Interviewer: Here are a 72-residue minibinder and its target, an acetyltransferase family protein from Kurthia.

Target: MRLVQAKKEQITRIMEIIEDGRANLKQLGLPQWQNSYPDLEQMKKDVEQQKSYVLMDGQQIIGTVCLDEDGEPAYDALNGKWSSNDPYIAIHRMAVAKETAAKGIGTQFLQAIEEVVHAKGFKQIRLDTHTENIPMQRVAKKNHYQYVGNVSYGENIPCYAYEKILTH

Starting design: DDNVEFTDKQEEMIGRLVDKFGEPMIKMLPKSKIKEVLEDHKEIVEKDEPSQEELDEVFDAVAELIPNLNTQ

In silico complex, binder last:
Amino acid sequence: MRLVQAKKEQITRIMEIIEDGRANLKQLGLPQWQNSYPDLEQMKKDVEQQKSYVLMDGQQIIGTVCLDEDGEPAYDALNGKWSSNDPYIAIHRMAVAKETAAKGIGTQFLQAIEEVVHAKGFKQIRLDTHTENIPMQRVAKKNHYQYVGNVSYGENIPCYAYEKILTH
Amino acid sequence: DDNVEFTDKQEEMIGRLVDKFGEPMIKMLPKSKIKEVLEDHKEIVEKDEPSQEELDEVFDAVAELIPNLNTQ
């Protein structure tokens, strides 16, 4: 599996994967992504800004992620402490296609992201997920992301924030 | 998936999975995939009193099956 920068011709497929993630979160009763975000306008913006990436399995797109080099304003209001003020990449709008369910690709996806982040010269990754998204929290912990505090994206979007310092 | 059967020890571990992740999350998974995880961790599943570290190993393996790989 490899992570490659998205092309604008792939936006329709990217949006299908986002809708797969949204539908799964809804089926599980999680409030994450249930208020229009992430919408098509956001995904177009991510591609236009060259922040959108797709996870490839051969010729198939099986996942999508935003790698944000410009900083996340919500992270300035962390209820907690980042380990450093060094440049970081934020992982936003991560999702996997529904046909990858039960394949266990979370670790491979994060490893592919870390390779791209390292190649860009960054040594810190930050991410956050809803406080009720237990599977994402466990996959992050399994991959040595450390919980560092809380962030919020409005009334019903409380999130746990994580960081990883890359050592290579 | 209706033909998948669990041993008594496997059913006990499924109860712990339901307590950890909630019944909706566990019910969405194919029973055959749950059984694969439980058989891969048979040494833990067969214990009367597994440690929290051992339970976390099973929980982490199940978390990989759940497609909730979403960051905000």

How does the binder sit?

Designer: Its first, second and fourth helices rest around the target's Leu28, Pro135 and Arg138, and its tail, a loop ending at Gln72, reaches in to the target's strands. The structures and binding effects here are all a computer model's estimates, and none is measured.

Interviewer: Suppose we introduce p.Lys33Arg + p.Leu69Arg into the binder. What happens to binding?

Designer: Binding is predicted to decrease. Lys33, in the third helix, has no lasting target contact, but the tail's Leu69 nestles among the target's Val96, Ile105, Met136 and Val139. The variant cannot be placed reliably, plausibly because those greasy neighbours offer a charge no partner.

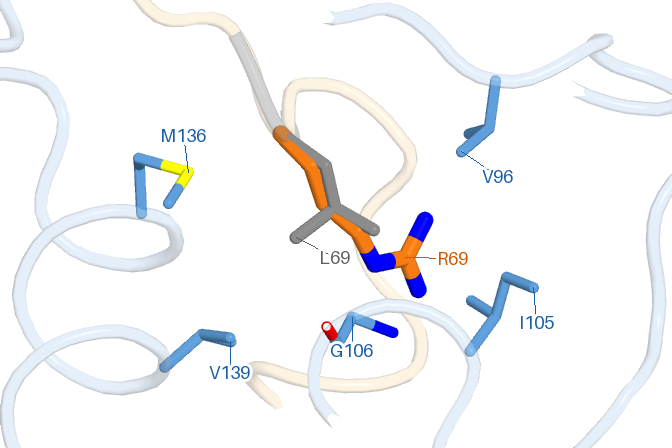
Close-up of p.Leu69Arg near target Val96, Ile105 and Val139, with the old side chain gray, the new one orange and target residues blue. Each close-up shows one of several predicted models, with close polar atoms joined by dashes; only those that persist from model to model count as bonds in the text.

Interviewer: Does p.Asp56Ala + p.Glu64Asp + p.Leu69Ile sacrifice binding strength?

Designer: No, predicted strength is about preserved, and the starting design remains the working design. In the fourth helix, Ala56 gives up a salt bridge to target Arg138, while Asp64 keeps one to Lys142 but loses hydrogen bonds to Gly106 and Thr107. Ile69 stays against target Val96 and Val139, suggesting that this pocket accepts another hydrophobic shape.

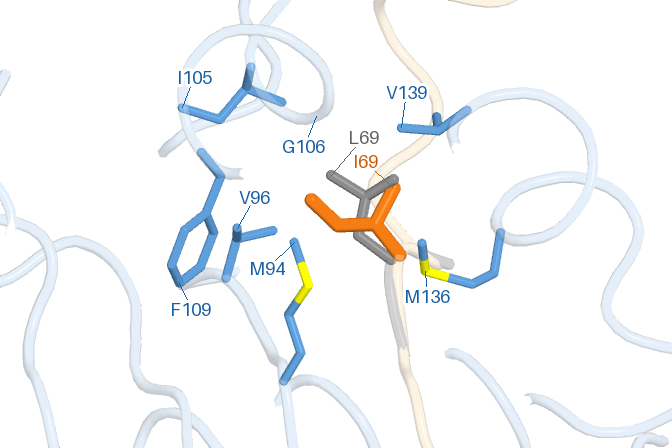
p.Leu69Ile with target Met94, Val96 and Val139.

Interviewer: Is p.Asp60Glu + p.Pro67Tyr likely to harm binding?

Designer: Yes, it is predicted to be harmful. Asp60, in the fourth helix, pairs with target Arg138, and the tail's Pro67 touches target Asn24. Proline's rigidity may help aim the tail, but no dependable pose emerges to show which mutation matters.

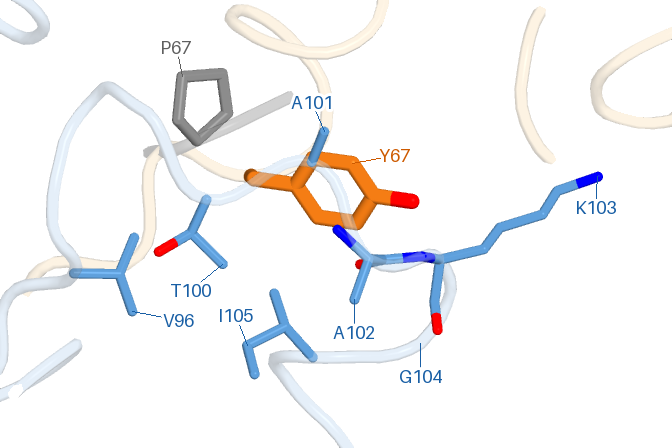
p.Pro67Tyr with target Val96, Ala102 and Lys103.

Interviewer: If we make p.Met28Ile + p.Leu69Lys, do we lose affinity?

Designer: Yes, computed affinity falls. Met28, in the second helix, normally lies against target Asn24 and Leu28. The variant's placement is uncertain, but a positive charge in Leu69's hydrophobic pocket is again a reasonable suspect.

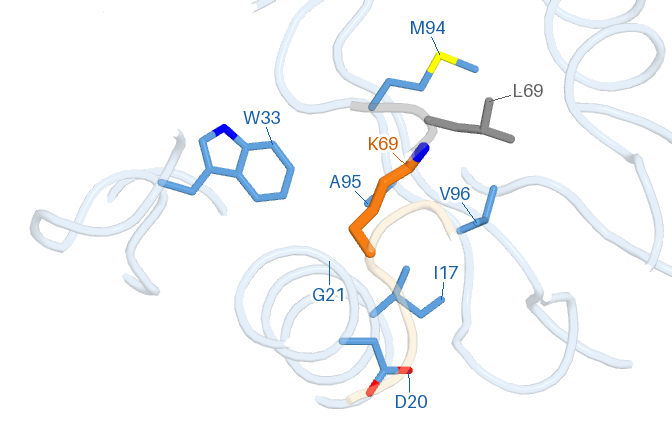
p.Leu69Lys, overlaid on the earlier design's pose, with target Trp33, Met94 and Val96.

Interviewer: Where does p.Glu64Tyr + p.Gln72His stand against the working design?

Designer: Behind it, in the prediction. Tyrosine cannot reproduce Glu64's salt bridge with target Lys142. Gln72 fits against the target's Tyr37, Tyr153, Ile157 and Cys159, where a rigid ring might sit awkwardly. With no trustworthy pose, either could be responsible.

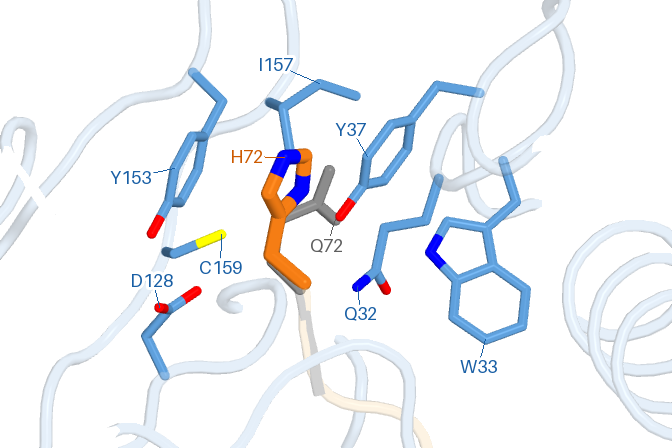
p.Gln72His with target Tyr37, Tyr153 and Cys159.

Interviewer: What happens to binding with p.Phe59His + p.Glu64Leu + p.Gln72Lys?

Designer: Modelled binding decreases, and the pose is unresolved. The fourth helix's Phe59, which leans on target Arg138, becomes smaller and more polar. Position 64 again loses the charge that complements target Lys142, and the tail ends in a positive side chain. Their effects cannot be separated.

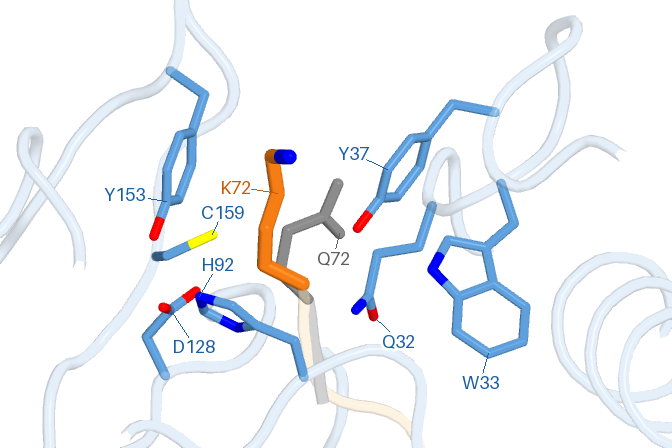
p.Gln72Lys with target Tyr37, Asp128 and Tyr153.

Interviewer: Does p.Met25Leu + p.Asp60Tyr + p.Gln72Leu cost binding strength?

Designer: Yes, predicted strength drops. Met25, in the second helix, touches target Leu28 and Pro135, and leucine keeps its hydrophobic character. Tyr60 cannot form the salt bridge with target Arg138, and Leu72 lacks glutamine's polar tip. No convincing pose is available to test these explanations.

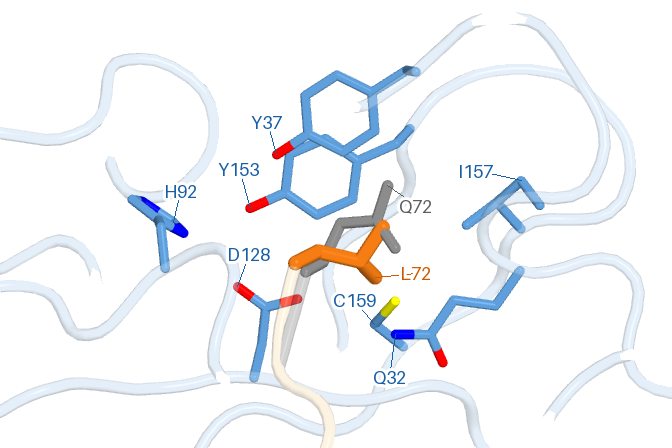
p.Gln72Leu with target Gln32, Tyr37 and Tyr153.

Interviewer: Would you expect p.Ala63Ile + p.Ile66Asn to be harmful?

Designer: No, it is predicted to be highly beneficial, and it becomes the working design. Ile63, in the fourth helix, meets target Pro135 and Arg138 as alanine does, perhaps filling the space more fully. Asn66, at the base of the tail, keeps isoleucine's contact with Pro135. Nearby, binder Asn68 gains contact with target Asn24, and binder Asn70 a backbone hydrogen bond to Gln32. These modest shifts don't fully explain such a large gain, and neither mutation can take sole credit.

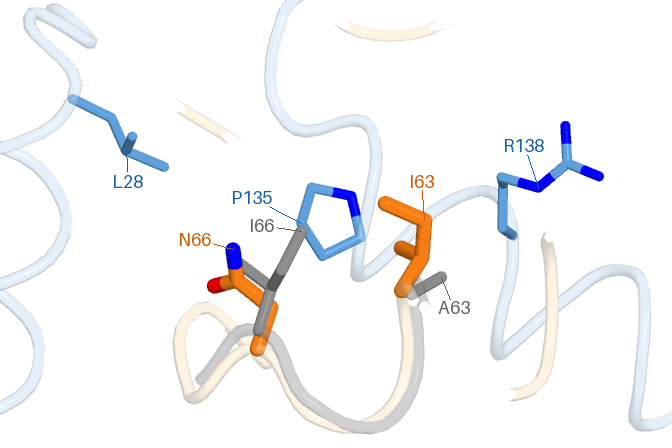
p.Ala63Ile + p.Ile66Asn with target Leu28, Pro135 and Arg138.

Interviewer: If we add p.Leu69Ala + p.Gln72Asn to that, do we lose affinity?

Designer: Yes, expected affinity falls. Leu69 sits snugly against target Val96 and Val139, whereas alanine only grazes Met94, Ala95 and Met136. Asn72 leaves target Cys159 but adds hydrogen bonds to Gln32 and Asp128. I infer that these do not make up for an underfilled pocket.

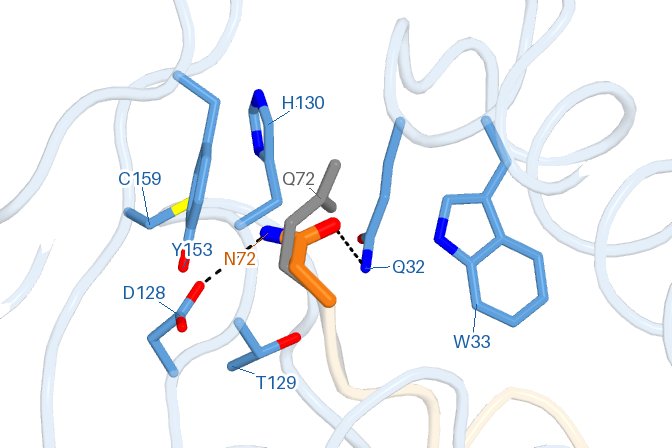
p.Gln72Asn with target Gln32, Asp128 and Tyr153.

Interviewer: Where would p.Phe21Glu + p.Asn66Leu + p.Gln72Leu stand?

Designer: Far behind the working design, by prediction. Phe21, in the first helix, covers target Ile134 and Arg138, while glutamate finds no stable contact, despite the arginine's opposite charge. Binder Met25 also comes away from target Leu28 and Pro135. Leu66 still touches Pro135, and Leu72 keeps the backbone bonds to target Tyr37 and Asp128, so the lost hydrophobic cover seems the likeliest cause.

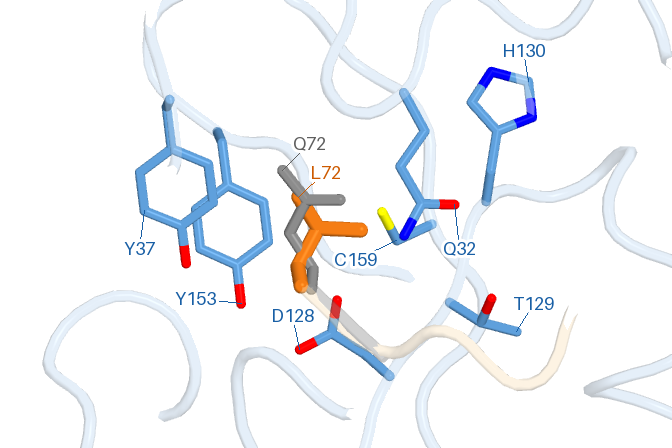
p.Gln72Leu with target Tyr37, Asp128 and Cys159.

Interviewer: Say we introduce p.Asp60Tyr + p.Ile63Met + p.Asn70Gln. How does binding respond?

Designer: It is predicted to decrease sharply. Tyr60 trades the salt bridge with target Arg138 for hydrogen bonds to the target's backbone. Met63 only brushes Pro135, where isoleucine rests on both it and Arg138. In the tail, the longer Gln70 bonds to target Gly21 and Asn133 instead of Gln32 and Met94. New hydrogen bonds apparently need not mean a better fit.

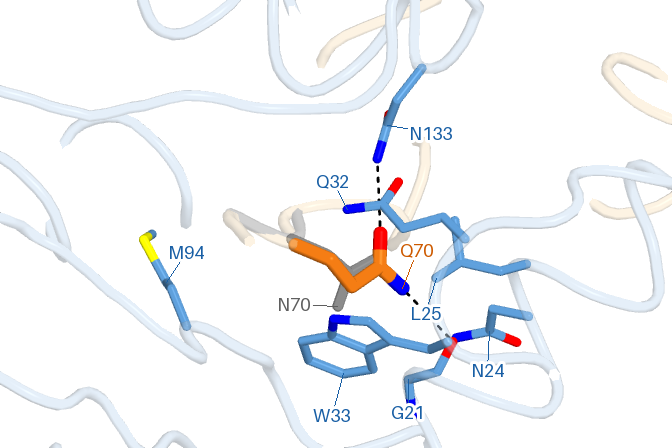
p.Asn70Gln with target Gly21, Met94 and Asn133.

Interviewer: Does p.Asp56Glu + p.Asn68Ala + p.Leu69Phe sacrifice strength?

Designer: No, computed strength improves, and this is now the working design. Glu56 keeps the salt bridge to target Arg138 and adds a backbone hydrogen bond to it. Ala68, in the tail, sheds contacts with target Asn24 and Leu25 but retains its backbone bond to Asn133. Phe69 holds target Val96, Gly106 and Val139 and also reaches Ile105 and Pro135. The ring plausibly fills the pocket better, though the gain belongs to the mutations together.

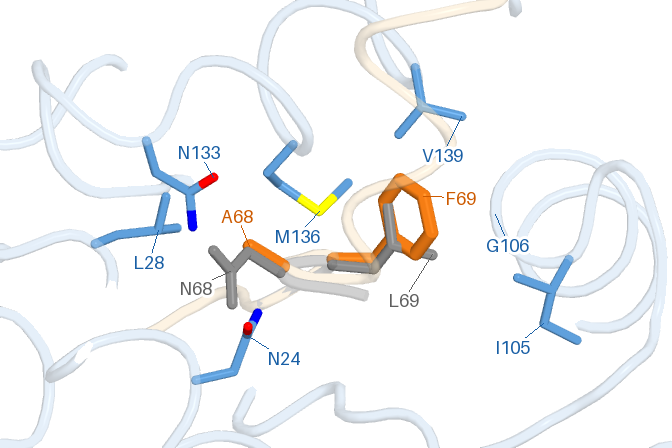
p.Leu69Phe + p.Asn68Ala with target Ile105, Asn133 and Val139.

Interviewer: Is p.Ile63Phe + p.Thr71Arg likely to hurt binding?

Designer: Yes, it is predicted to be very harmful, with no reliable pose. Ile63 now fits against target Ile134, Pro135 and Arg138. The tail's Thr71 hydrogen-bonds to the backbone of target Ile91, Arg93 and Met94, beside Leu127 and Met136. That niche probably leaves little room for arginine, and phenylalanine may crowd position 63.

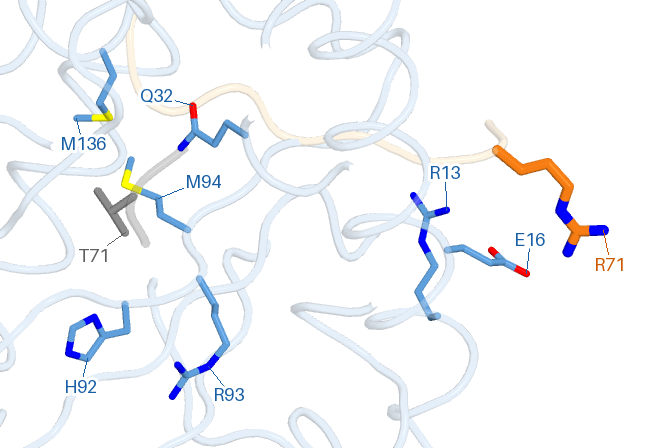
p.Thr71Arg, overlaid on the earlier design's pose, with target His92, Arg93 and Met94.

Interviewer: With p.Lys20Pro + p.Asn70Asp, do we lose affinity?

Designer: Yes, modelled affinity falls steeply. Pro20 removes a positive charge close to target Arg138, but proline may disrupt the binder's first helix. Asp70 stays against target Leu25 and Trp33 yet loses the bond to Met94's backbone. Asparagine's amide can donate a hydrogen bond there and aspartate cannot, which may contribute.

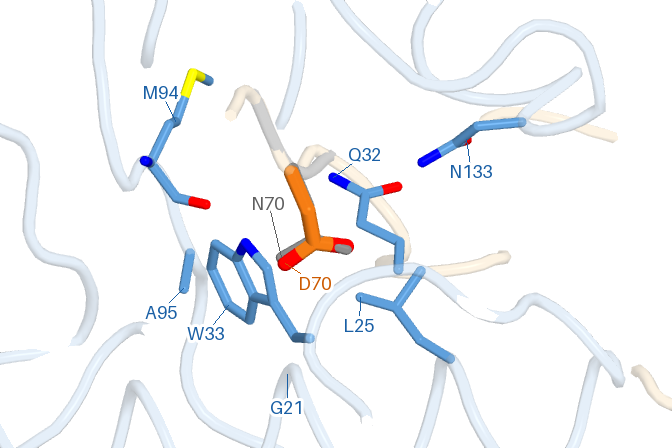
p.Asn70Asp with target Leu25, Trp33 and Met94.

Interviewer: How does p.Phe21Gln + p.Thr71Tyr compare with the working design?

Designer: It is predicted to fall far behind. Gln21 takes away the ring that covers target Ile134, and Tyr71 puts a bulky ring where threonine fits against the target's strands. Both could hurt, but the pose is too uncertain to say how.

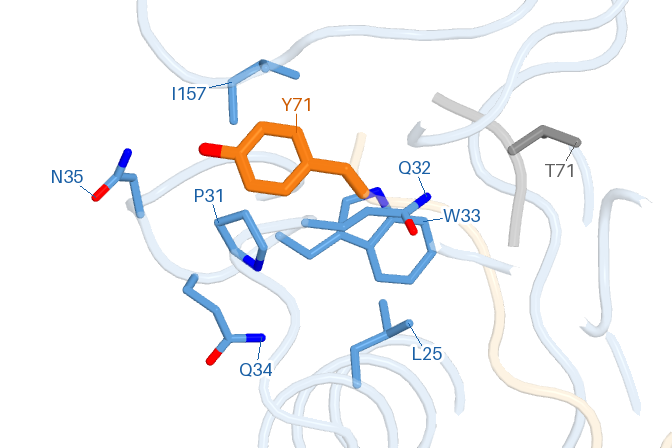
p.Thr71Tyr, overlaid on the earlier design's pose, with target Pro31, Gln32 and Trp33.

Interviewer: What does p.Phe21His + p.Met25Glu + p.Ala68Lys do to binding?

Designer: Expected binding decreases greatly, and no credible pose is found. Phe21, Met25 and Ala68 together cover the target's Leu28, Ile134 and Pro135. Polar or charged replacements presumably suit that nonpolar surface poorly.

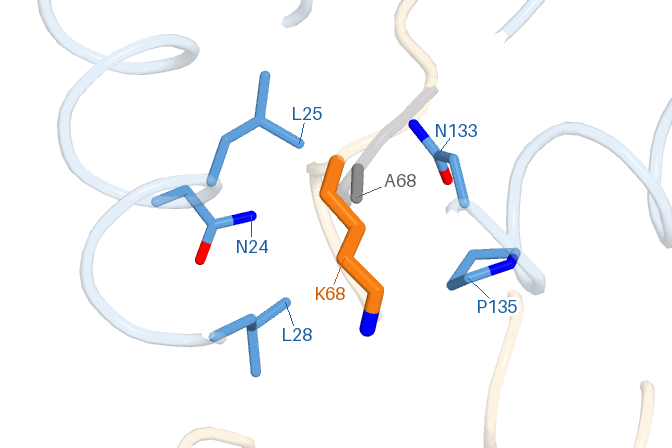
p.Ala68Lys with target Leu28, Asn133 and Pro135.

Interviewer: Do we give up strength with p.Ile63Ala + p.Glu64Asp + p.Gln72Arg?

Designer: Yes, predicted strength declines. Ala63 no longer reaches target Ile134. Arg72 loses the hydrogen bonds that glutamine now makes to target Gln32 and Trp33, and although it adds one to Tyr37, it brings a positive charge near Arg93. Asp64 keeps the salt bridge to target Lys142 and gains bonds to Gly106 and Thr107, so I suspect the other mutations.

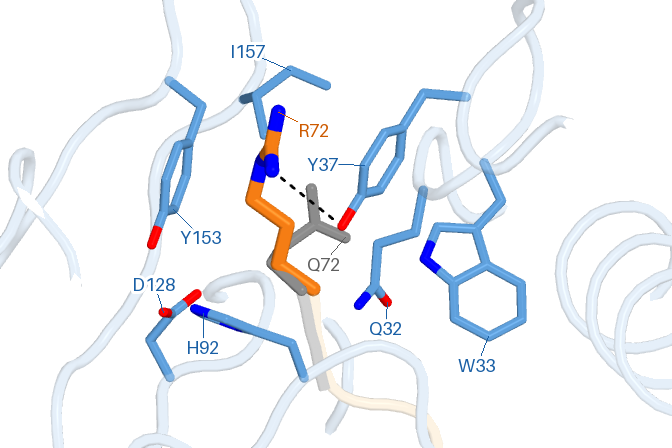
p.Gln72Arg with target Gln32, Trp33 and Tyr37.

Interviewer: Which design is best overall?

Designer: The one carrying p.Asp56Glu + p.Ala63Ile + p.Ile66Asn + p.Asn68Ala + p.Leu69Phe. It is predicted to bind far better than the start, with a confidently modelled interface.

Final design: DDNVEFTDKQEEMIGRLVDKFGEPMIKMLPKSKIKEVLEDHKEIVEKDEPSQEELEEVFDAVIELNPAFNTQ

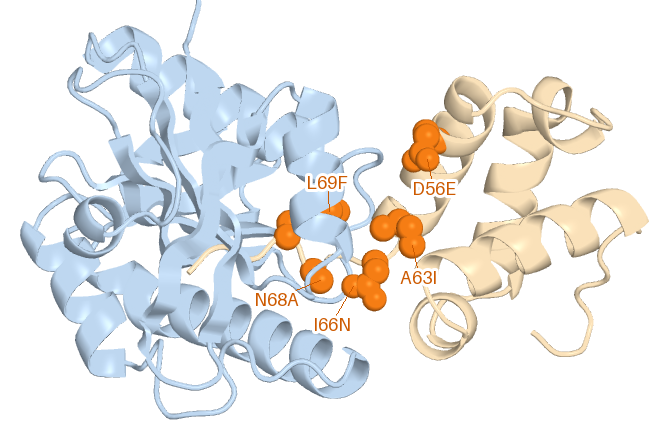
The whole final complex, with the target pale blue, the binder pale orange and side chains that differ from the start as orange spheres.

Interviewer: What does this target want from a binder?

Designer: Mutations come in groups, so each preference is an inference. The predictions favor a well-fitted tail, with a sizeable hydrophobic residue at binder position 69, such as phenylalanine, against target Val96 and Val139. Beyond it, they favor asparagine at 70 and a compact threonine at 71, both bonding to the target's strand backbone, and glutamine at 72.

Over the target's Leu28, Ile134 and Pro135, they favor nonpolar cover from binder Phe21, Met25 and Ile63, with Asn66 and a small Ala68 alongside. Acidic side chains at binder positions 56, 60 and 64 complement target Arg138 and Lys142, though the one at 56 may be dispensable.

They argue against a positive charge or a tiny side chain at 69, bulk at 71, polar replacements at 21, and even close chemical relatives of asparagine at 70.